Reading a nanobody interface with a mycobacterial DUF3558 protein

The starting design is a 124-residue nanobody that sits across several strands and neighbouring loops of its target, a DUF3558 domain-containing protein from Mycobacterium. All structures and binding outcomes here are computed predictions, not laboratory measurements.

Target sequence: MATGKDPQQADCTWQNTATEESVSLTISNPGTALNNKLPAPSFPDTSRPGPDGMRYLGGGEVEFAAGNRVNTVQVAVLRLSPDDANAAAVKLAREIAPQVPR

Starting binder: DVQLVESGGGLVQAGGSLRLSCAASGFTYIIYKDYWGRQAPGKGREWVSGINSYDGYTAYASSVKGRFTISRDNAKNTLYLQMNNLKPEDTALYYCARKPPGYSSSSDDRGMHWGQGTQVTVSS

This is the structural model for those sequences.
Amino acid sequence: MATGKDPQQADCTWQNTATEESVSLTISNPGTALNNKLPAPSFPDTSRPGPDGMRYLGGGEVEFAAGNRVNTVQVAVLRLSPDDANAAAVKLAREIAPQVPR
Amino acid sequence: DVQLVESGGGLVQAGGSLRLSCAASGFTYIIYKDYWGRQAPGKGREWVSGINSYDGYTAYASSVKGRFTISRDNAKNTLYLQMNNLKPEDTALYYCARKPPGYSSSSDDRGMHWGQGTQVTVSS
Repeated sequence: MATGKDPQQADCTWQNTATEESVSLTISNPGTALNNKLPAPSFPDTSRPGPDGMRYLGGGEVEFAAGNRVNTVQVAVLRLSPDDANAAAVKLAREIAPQVPR
Repeated sequence: DVQLVESGGGLVQAGGSLRLSCAASGFTYIIYKDYWGRQAPGKGREWVSGINSYDGYTAYASSVKGRFTISRDNAKNTLYLQMNNLKPEDTALYYCARKPPGYSSSSDDRGMHWGQGTQVTVSS
């Protein structure tokens, strides 16, 4: 079971300071996603199913399993439509997933 | 300085209605999830409802589904809980919470910002 935030969780943010647009990545601790499967959502579940077993968390944020970890990517780019932000986040999650350490 | 402030609690007869508000201030992120929780005397805390700030998708505990409605007013940065057909079992301290981005849908209440709560008492 994923237990939430741990001091070893890594967060990275890339920000365009002129526009305040950003991309954020969170990589959780090892073993938080058994068999590279996201654990069941906790109530209240406001997520929606996405491709490749990912979940849309809203606002261009997706969660995905990689490296037996729960990870998130968020594309916070206000000029994108909601669908485009979600699609960008999925694309980034797919690119990042093989690089997530176990 | 981030802050969540609840209001609208009070004493109400069974079958009545109340509307709770939660005013948010000081937050800098635009994507988050808001929740209502409650804690009855002598019991643990339970989540009542949640709403996603982006697409407005909602979730409810089975005990309140059909009676309670969560909503947001983004212009006022205010979360609401409309409570109808109240029952004595709904008596509790009601609090709002906000989950920032970067937390999984399977995380517990880690990373939450909490309000202080507003009391709802339902008499029979």

Numbering runs sequentially along each chain, without an antibody scheme. The binder uses all three binding loops, or CDRs. In CDR1, Ile30 and Ile31 rest on target Leu78 and Gln74, and Lys33 forms a salt bridge with target Glu61. CDR2 lies along target Thr46, Arg48, Gly58 and Gly59. In CDR3, Ser105 touches target Pro41 and hydrogen bonds to target Ser42, Arg55 and Glu63. Framework Trp47 covers target Phe43 and Pro44.

Each step mutates the binder and is judged against the template, the best design so far.

Following Ser105Tyr in CDR3, how does the binder compare with the template?

Prediction: It binds far worse. The serine's hydrogen bonds to target Arg55 and Glu63 depend on a hydroxyl close to the backbone, which tyrosine cannot supply. The variant cannot be placed reliably on the target, so its contacts are unknown.

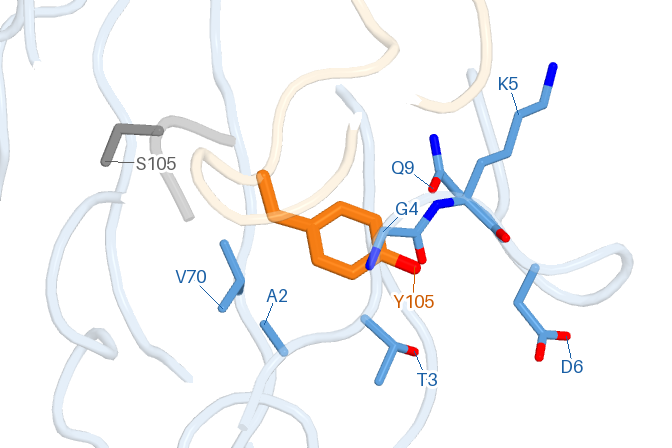
Ser105Tyr laid onto the earlier design's pose near target Lys5, Asp6 and Gln9, with the old side chain gray, the new one orange and target residues blue. These views use one predicted model apiece and draw its polar contacts as dashes; a bond that most other predictions lack is treated as absent in the text.

Up, down or flat: where does binding go after Tyr57Asn in CDR2?

Prediction: Flat. Tyrosine lies against target Thr46 and Arg48. Asparagine keeps both contacts and adds hydrogen bonds to Arg48 and the Thr46 backbone. These may merely replace bonds to water, and the template stays.

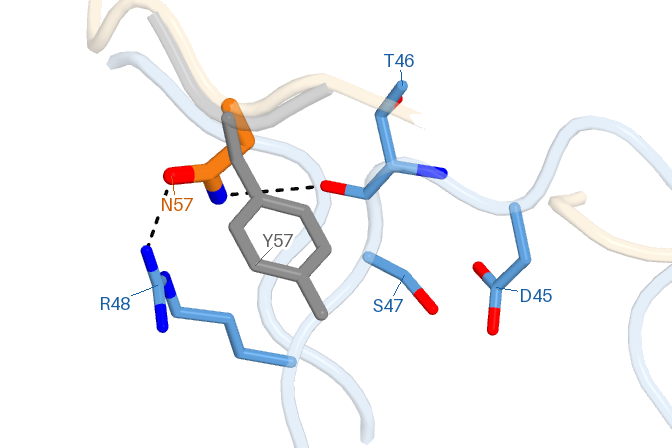
Tyr57Asn beside target Thr46, Ser47 and Arg48.

Which better describes the CDR1 variant Lys33Arg, a stronger binder or a weaker one?

Prediction: A stronger binder. Lysine touches target Leu57 and pairs with Glu61, whereas arginine only grazes them and Thr46. Elsewhere, binder Asn52 meets target Gly58, binder Asp55 bonds to the target Gly59 backbone, and binder Arg110 reaches target Asp6. The benefit may therefore come from a resettled interface. Arg33 joins the template.

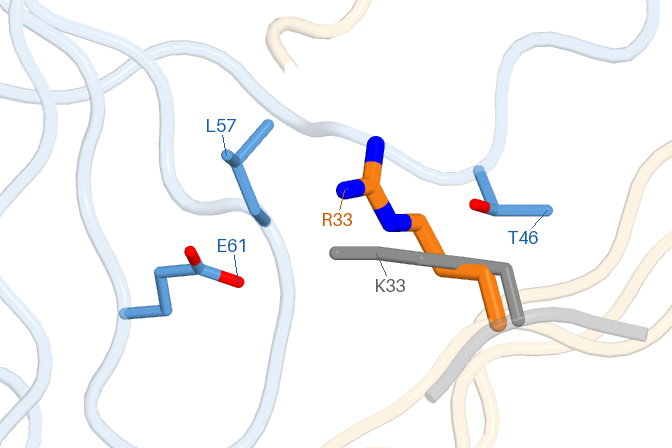
Lys33Arg with target Thr46, Leu57 and Glu61.

With Arg33 in place, is Ser105Tyr predicted to bind more strongly?

Prediction: No, it appears to bind far more weakly. Serine has the same polar partners in this template, and the tyrosine variant again has no dependable pose. The ring probably needs more room than the site offers.

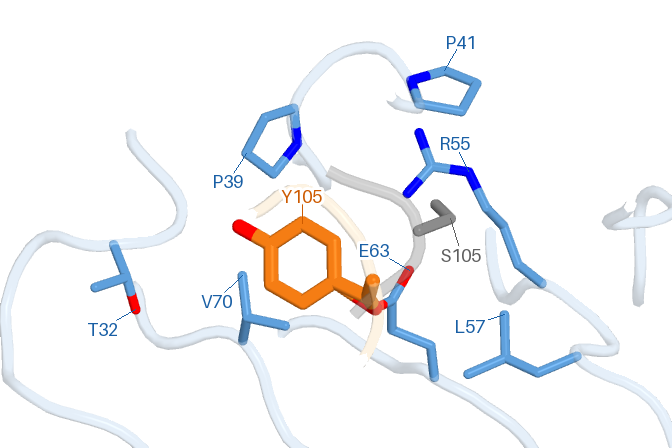
Ser105Tyr with target Pro41, Arg55 and Glu63.

Is Ser106Ile, next along CDR3, an upgrade for binding?

Prediction: No, it is a large downgrade. Serine touches target Pro39, while isoleucine also reaches target Val70 and bonds through its backbone to target Ser42. Contacts in CDR2 shift too, with both gains and losses. None of this clearly explains the drop, though a branched, nonpolar side chain may sit awkwardly here.

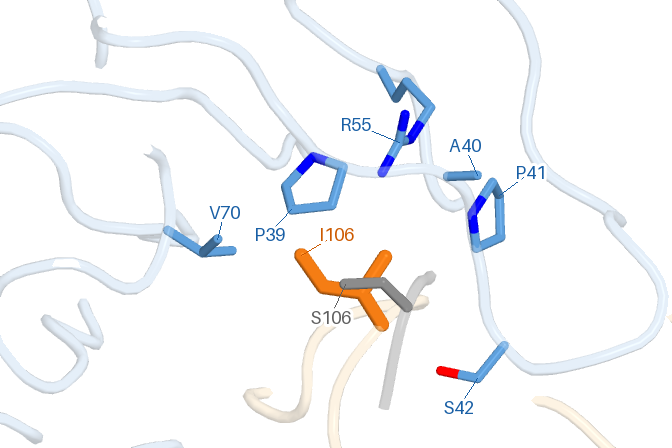
Ser106Ile near target Pro39, Ser42 and Val70.

Following Ser105Asn, how does binding compare with the template's?

Prediction: It is far worse. Asparagine keeps the backbone bonds to target Ser42 and Glu63, but its side chain bonds to target Asp45 and Ser47 in place of Arg55 and Glu63. Being polar seems insufficient when the polar group finds different partners.

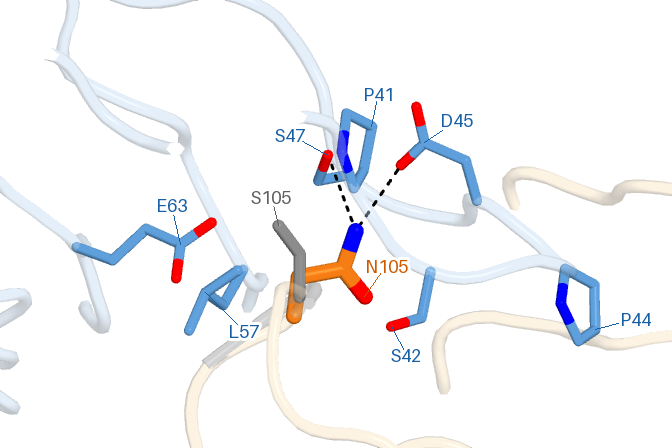
Ser105Asn among target Ser42, Asp45, Ser47 and Glu63.

Does binding go up, go down or stay flat after Tyr54Gly in CDR2?

Prediction: Up. In the template the ring leans on target Gly59 and Leu78, while glycine makes little contact. Binder Asp55, however, trades its contacts with target Gly58 and Gly59 for a salt bridge to target Arg48, and binder Ile31 and Tyr57 gain packing. Removing the ring may let its neighbours settle better. Gly54 is carried forward with Arg33.

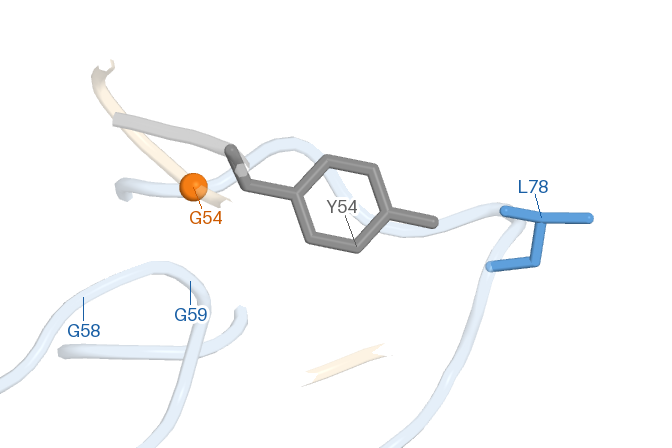
Tyr54Gly beside target Gly58, Gly59 and Leu78.

Is Gly50Asp, in CDR2, better described as a stronger binder or a weaker one?

Prediction: A weaker one. Both residues only skim target Pro44 and Thr46. Nearby, binder Tyr35 loses target Pro44 and binder Asn52 loses its bond to the target Thr46 backbone, although other contacts form. A charged group without a partner may disturb this patch.

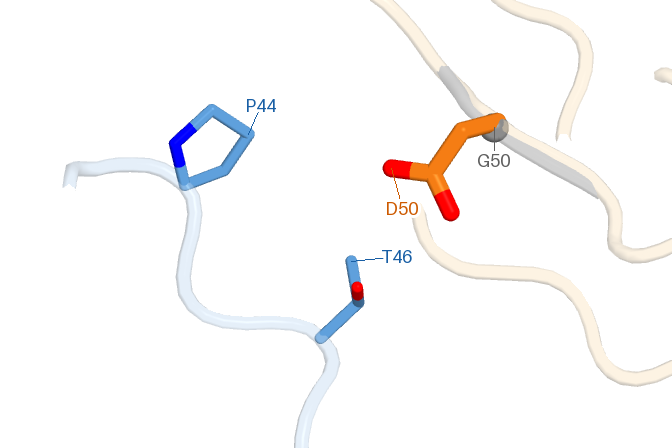
Gly50Asp near target Pro44 and Thr46, with the old binder laid onto the new pose.

Is the Tyr57Gly variant expected to bind more strongly?

Prediction: No, it appears comparable. Tyrosine covers target Thr46, Ser47 and Arg48, and glycine scarcely reaches Thr46. That suggests the ring contributes little overall despite its contacts. The template keeps Tyr57.

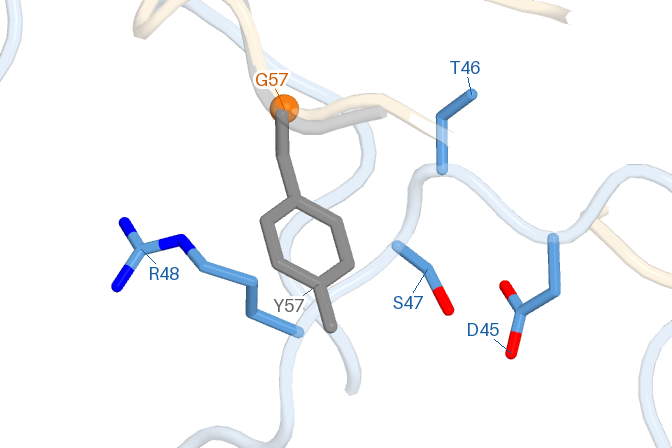
Tyr57Gly with target Thr46, Ser47 and Arg48.

Is Ile30Phe in CDR1 an upgrade over the template?

Prediction: No, it is a sideways move. Isoleucine sits on target Ala76 and Leu78, and phenylalanine adds Val77. Either hydrophobic side chain seems to serve this nonpolar patch, and Ile30 stays.

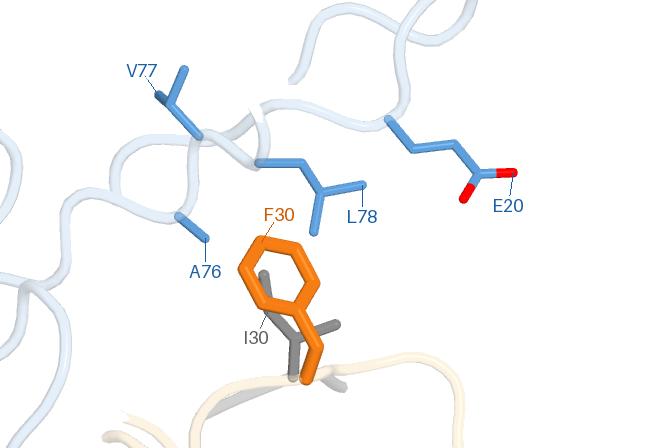
Ile30Phe against target Ala76, Val77 and Leu78.

After Ser105Pro, how does the binder compare with the template?

Prediction: It binds far worse. Proline retains the backbone bond with target Ser42 and presses against target Leu57 and Glu63. It has neither a hydroxyl nor a backbone NH, and the loss of hydrogen bonds to target Arg55 and Glu63 is the likely cost.

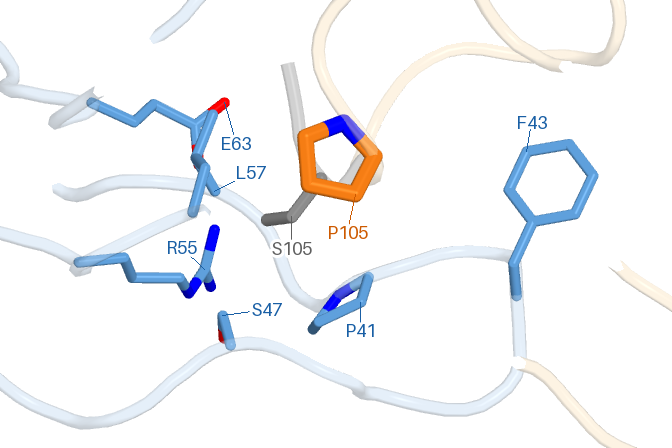
Ser105Pro near target Arg55, Leu57 and Glu63.

Up, down or flat: what does Ser106Gly do to binding?

Prediction: Flat. Glycine gives up serine's contact with target Pro39 and makes a backbone bond to target Ser42. Taken with isoleucine, this suggests that small size matters more here than the hydroxyl. Ser106 remains in the template.

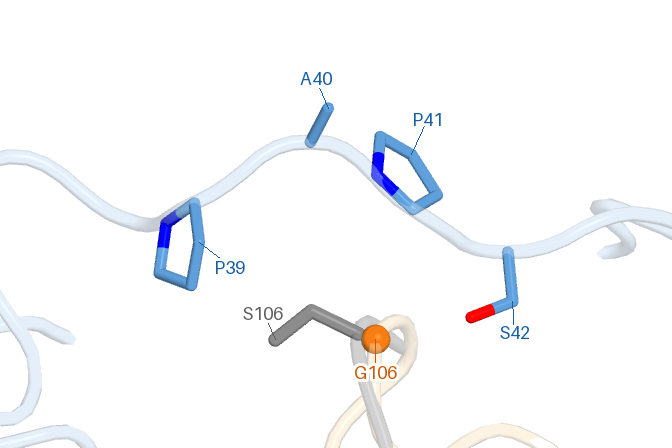
Ser106Gly beside target Pro39 and Ser42.

Which describes Asn52Ser in CDR2, stronger than the template or weaker?

Prediction: Stronger. Asparagine bonds to the target Thr46 backbone and touches target Gly58, while serine only brushes that area. Binder Ser53 and Asp55 now both hydrogen bond to the backbone of target Gly59, so the shorter side chain may let the loop seat more closely. Ser52 joins Arg33 and Gly54 in the template.

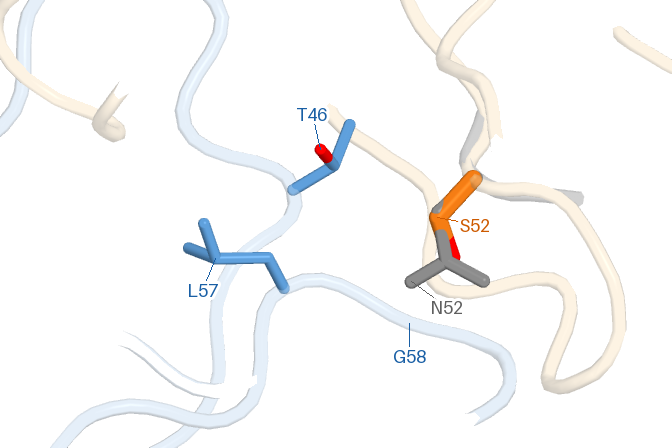
Asn52Ser with target Thr46, Leu57 and Gly58.

Is the Ser105Glu variant predicted to bind more strongly?

Prediction: No, it appears to bind more weakly. Glutamate loses serine's side-chain bonds to target Arg55 and Glu63. It gains a bond to the target Thr46 backbone, but brings its negative charge close to target Asp45, which is probably unfavorable.

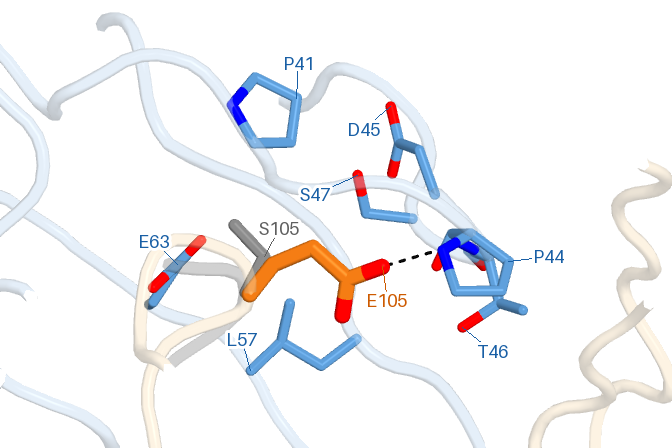
Ser105Glu among target Asp45, Thr46 and Glu63.

Does Tyr57Asp upgrade the template's binding?

Prediction: No, it moves sideways. Aspartate gives up tyrosine's contact with target Thr46, stays against target Arg48 and forms a salt bridge with it. The cost of shedding water may cancel that attraction, and the mutation is not kept.

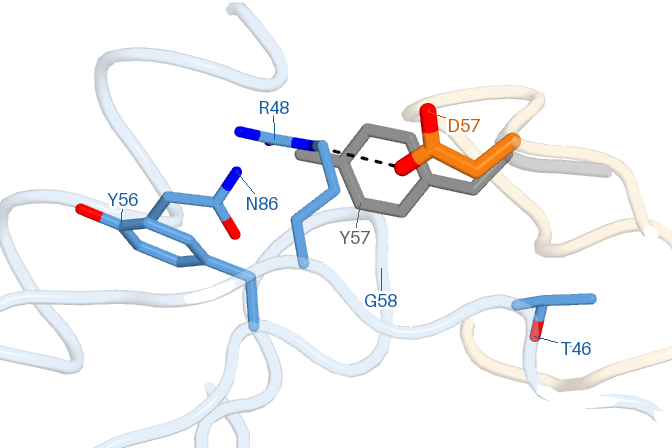
Tyr57Asp beside target Thr46 and Arg48.

Following Ser105Tyr on the template that carries Ser52, how does binding compare?

Prediction: It is far worse. Here tyrosine has a pose, lying against target Pro41, Asp45, Ser47 and Leu57 and bonding to the backbones of target Pro44 and Thr46. These contacts apparently cannot replace serine's side-chain bonds to target Arg55 and Glu63.

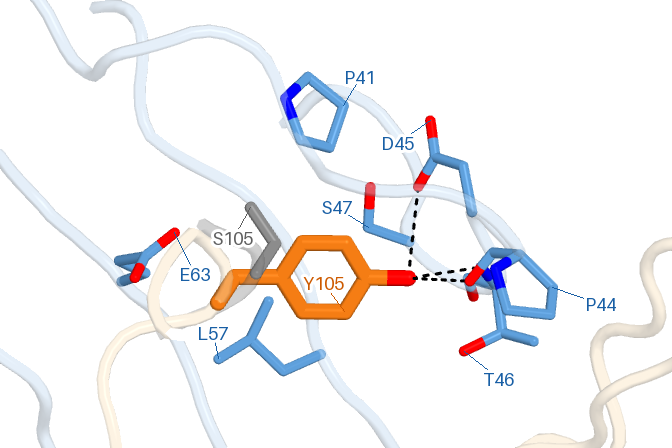
Ser105Tyr among target Pro41, Pro44, Thr46 and Leu57.

The best design overall is Lys33Arg + Asn52Ser + Tyr54Gly. It is predicted to bind far better than the start, and its interface is modelled with confidence.

Final binder: DVQLVESGGGLVQAGGSLRLSCAASGFTYIIYRDYWGRQAPGKGREWVSGISSGDGYTAYASSVKGRFTISRDNAKNTLYLQMNNLKPEDTALYYCARKPPGYSSSSDDRGMHWGQGTQVTVSS

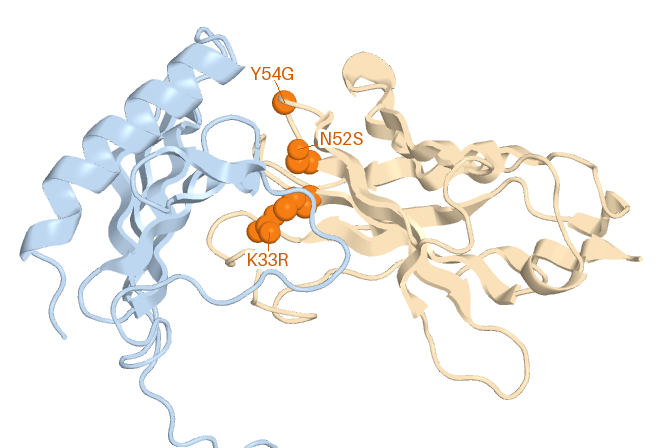
The whole final complex, with the target pale blue, the binder pale orange and the side chains that differ from the start as orange spheres.

Above all, the predictions favor serine at binder position 105, bonding to target Arg55 and Glu63 while its backbone pairs with target Ser42. Tyrosine, asparagine, proline and glutamate are all disfavored there. They also favor arginine over lysine at binder position 33, and small residues at 52 and 54, with binder Ser53 and Asp55 bonding to target Gly59. Binder Ile31, Tyr35 and Trp47 supply packing, though no step tests them.

Binder position 30 accepts either hydrophobic residue tried, and 57 tolerates aromatic, polar, acidic or absent side chains. The predictions argue against aspartate at binder position 50 and a bulky residue such as isoleucine at 106. Overall, they favor compact loops with well-placed hydrogen bonds over larger side chains that simply touch more of the target.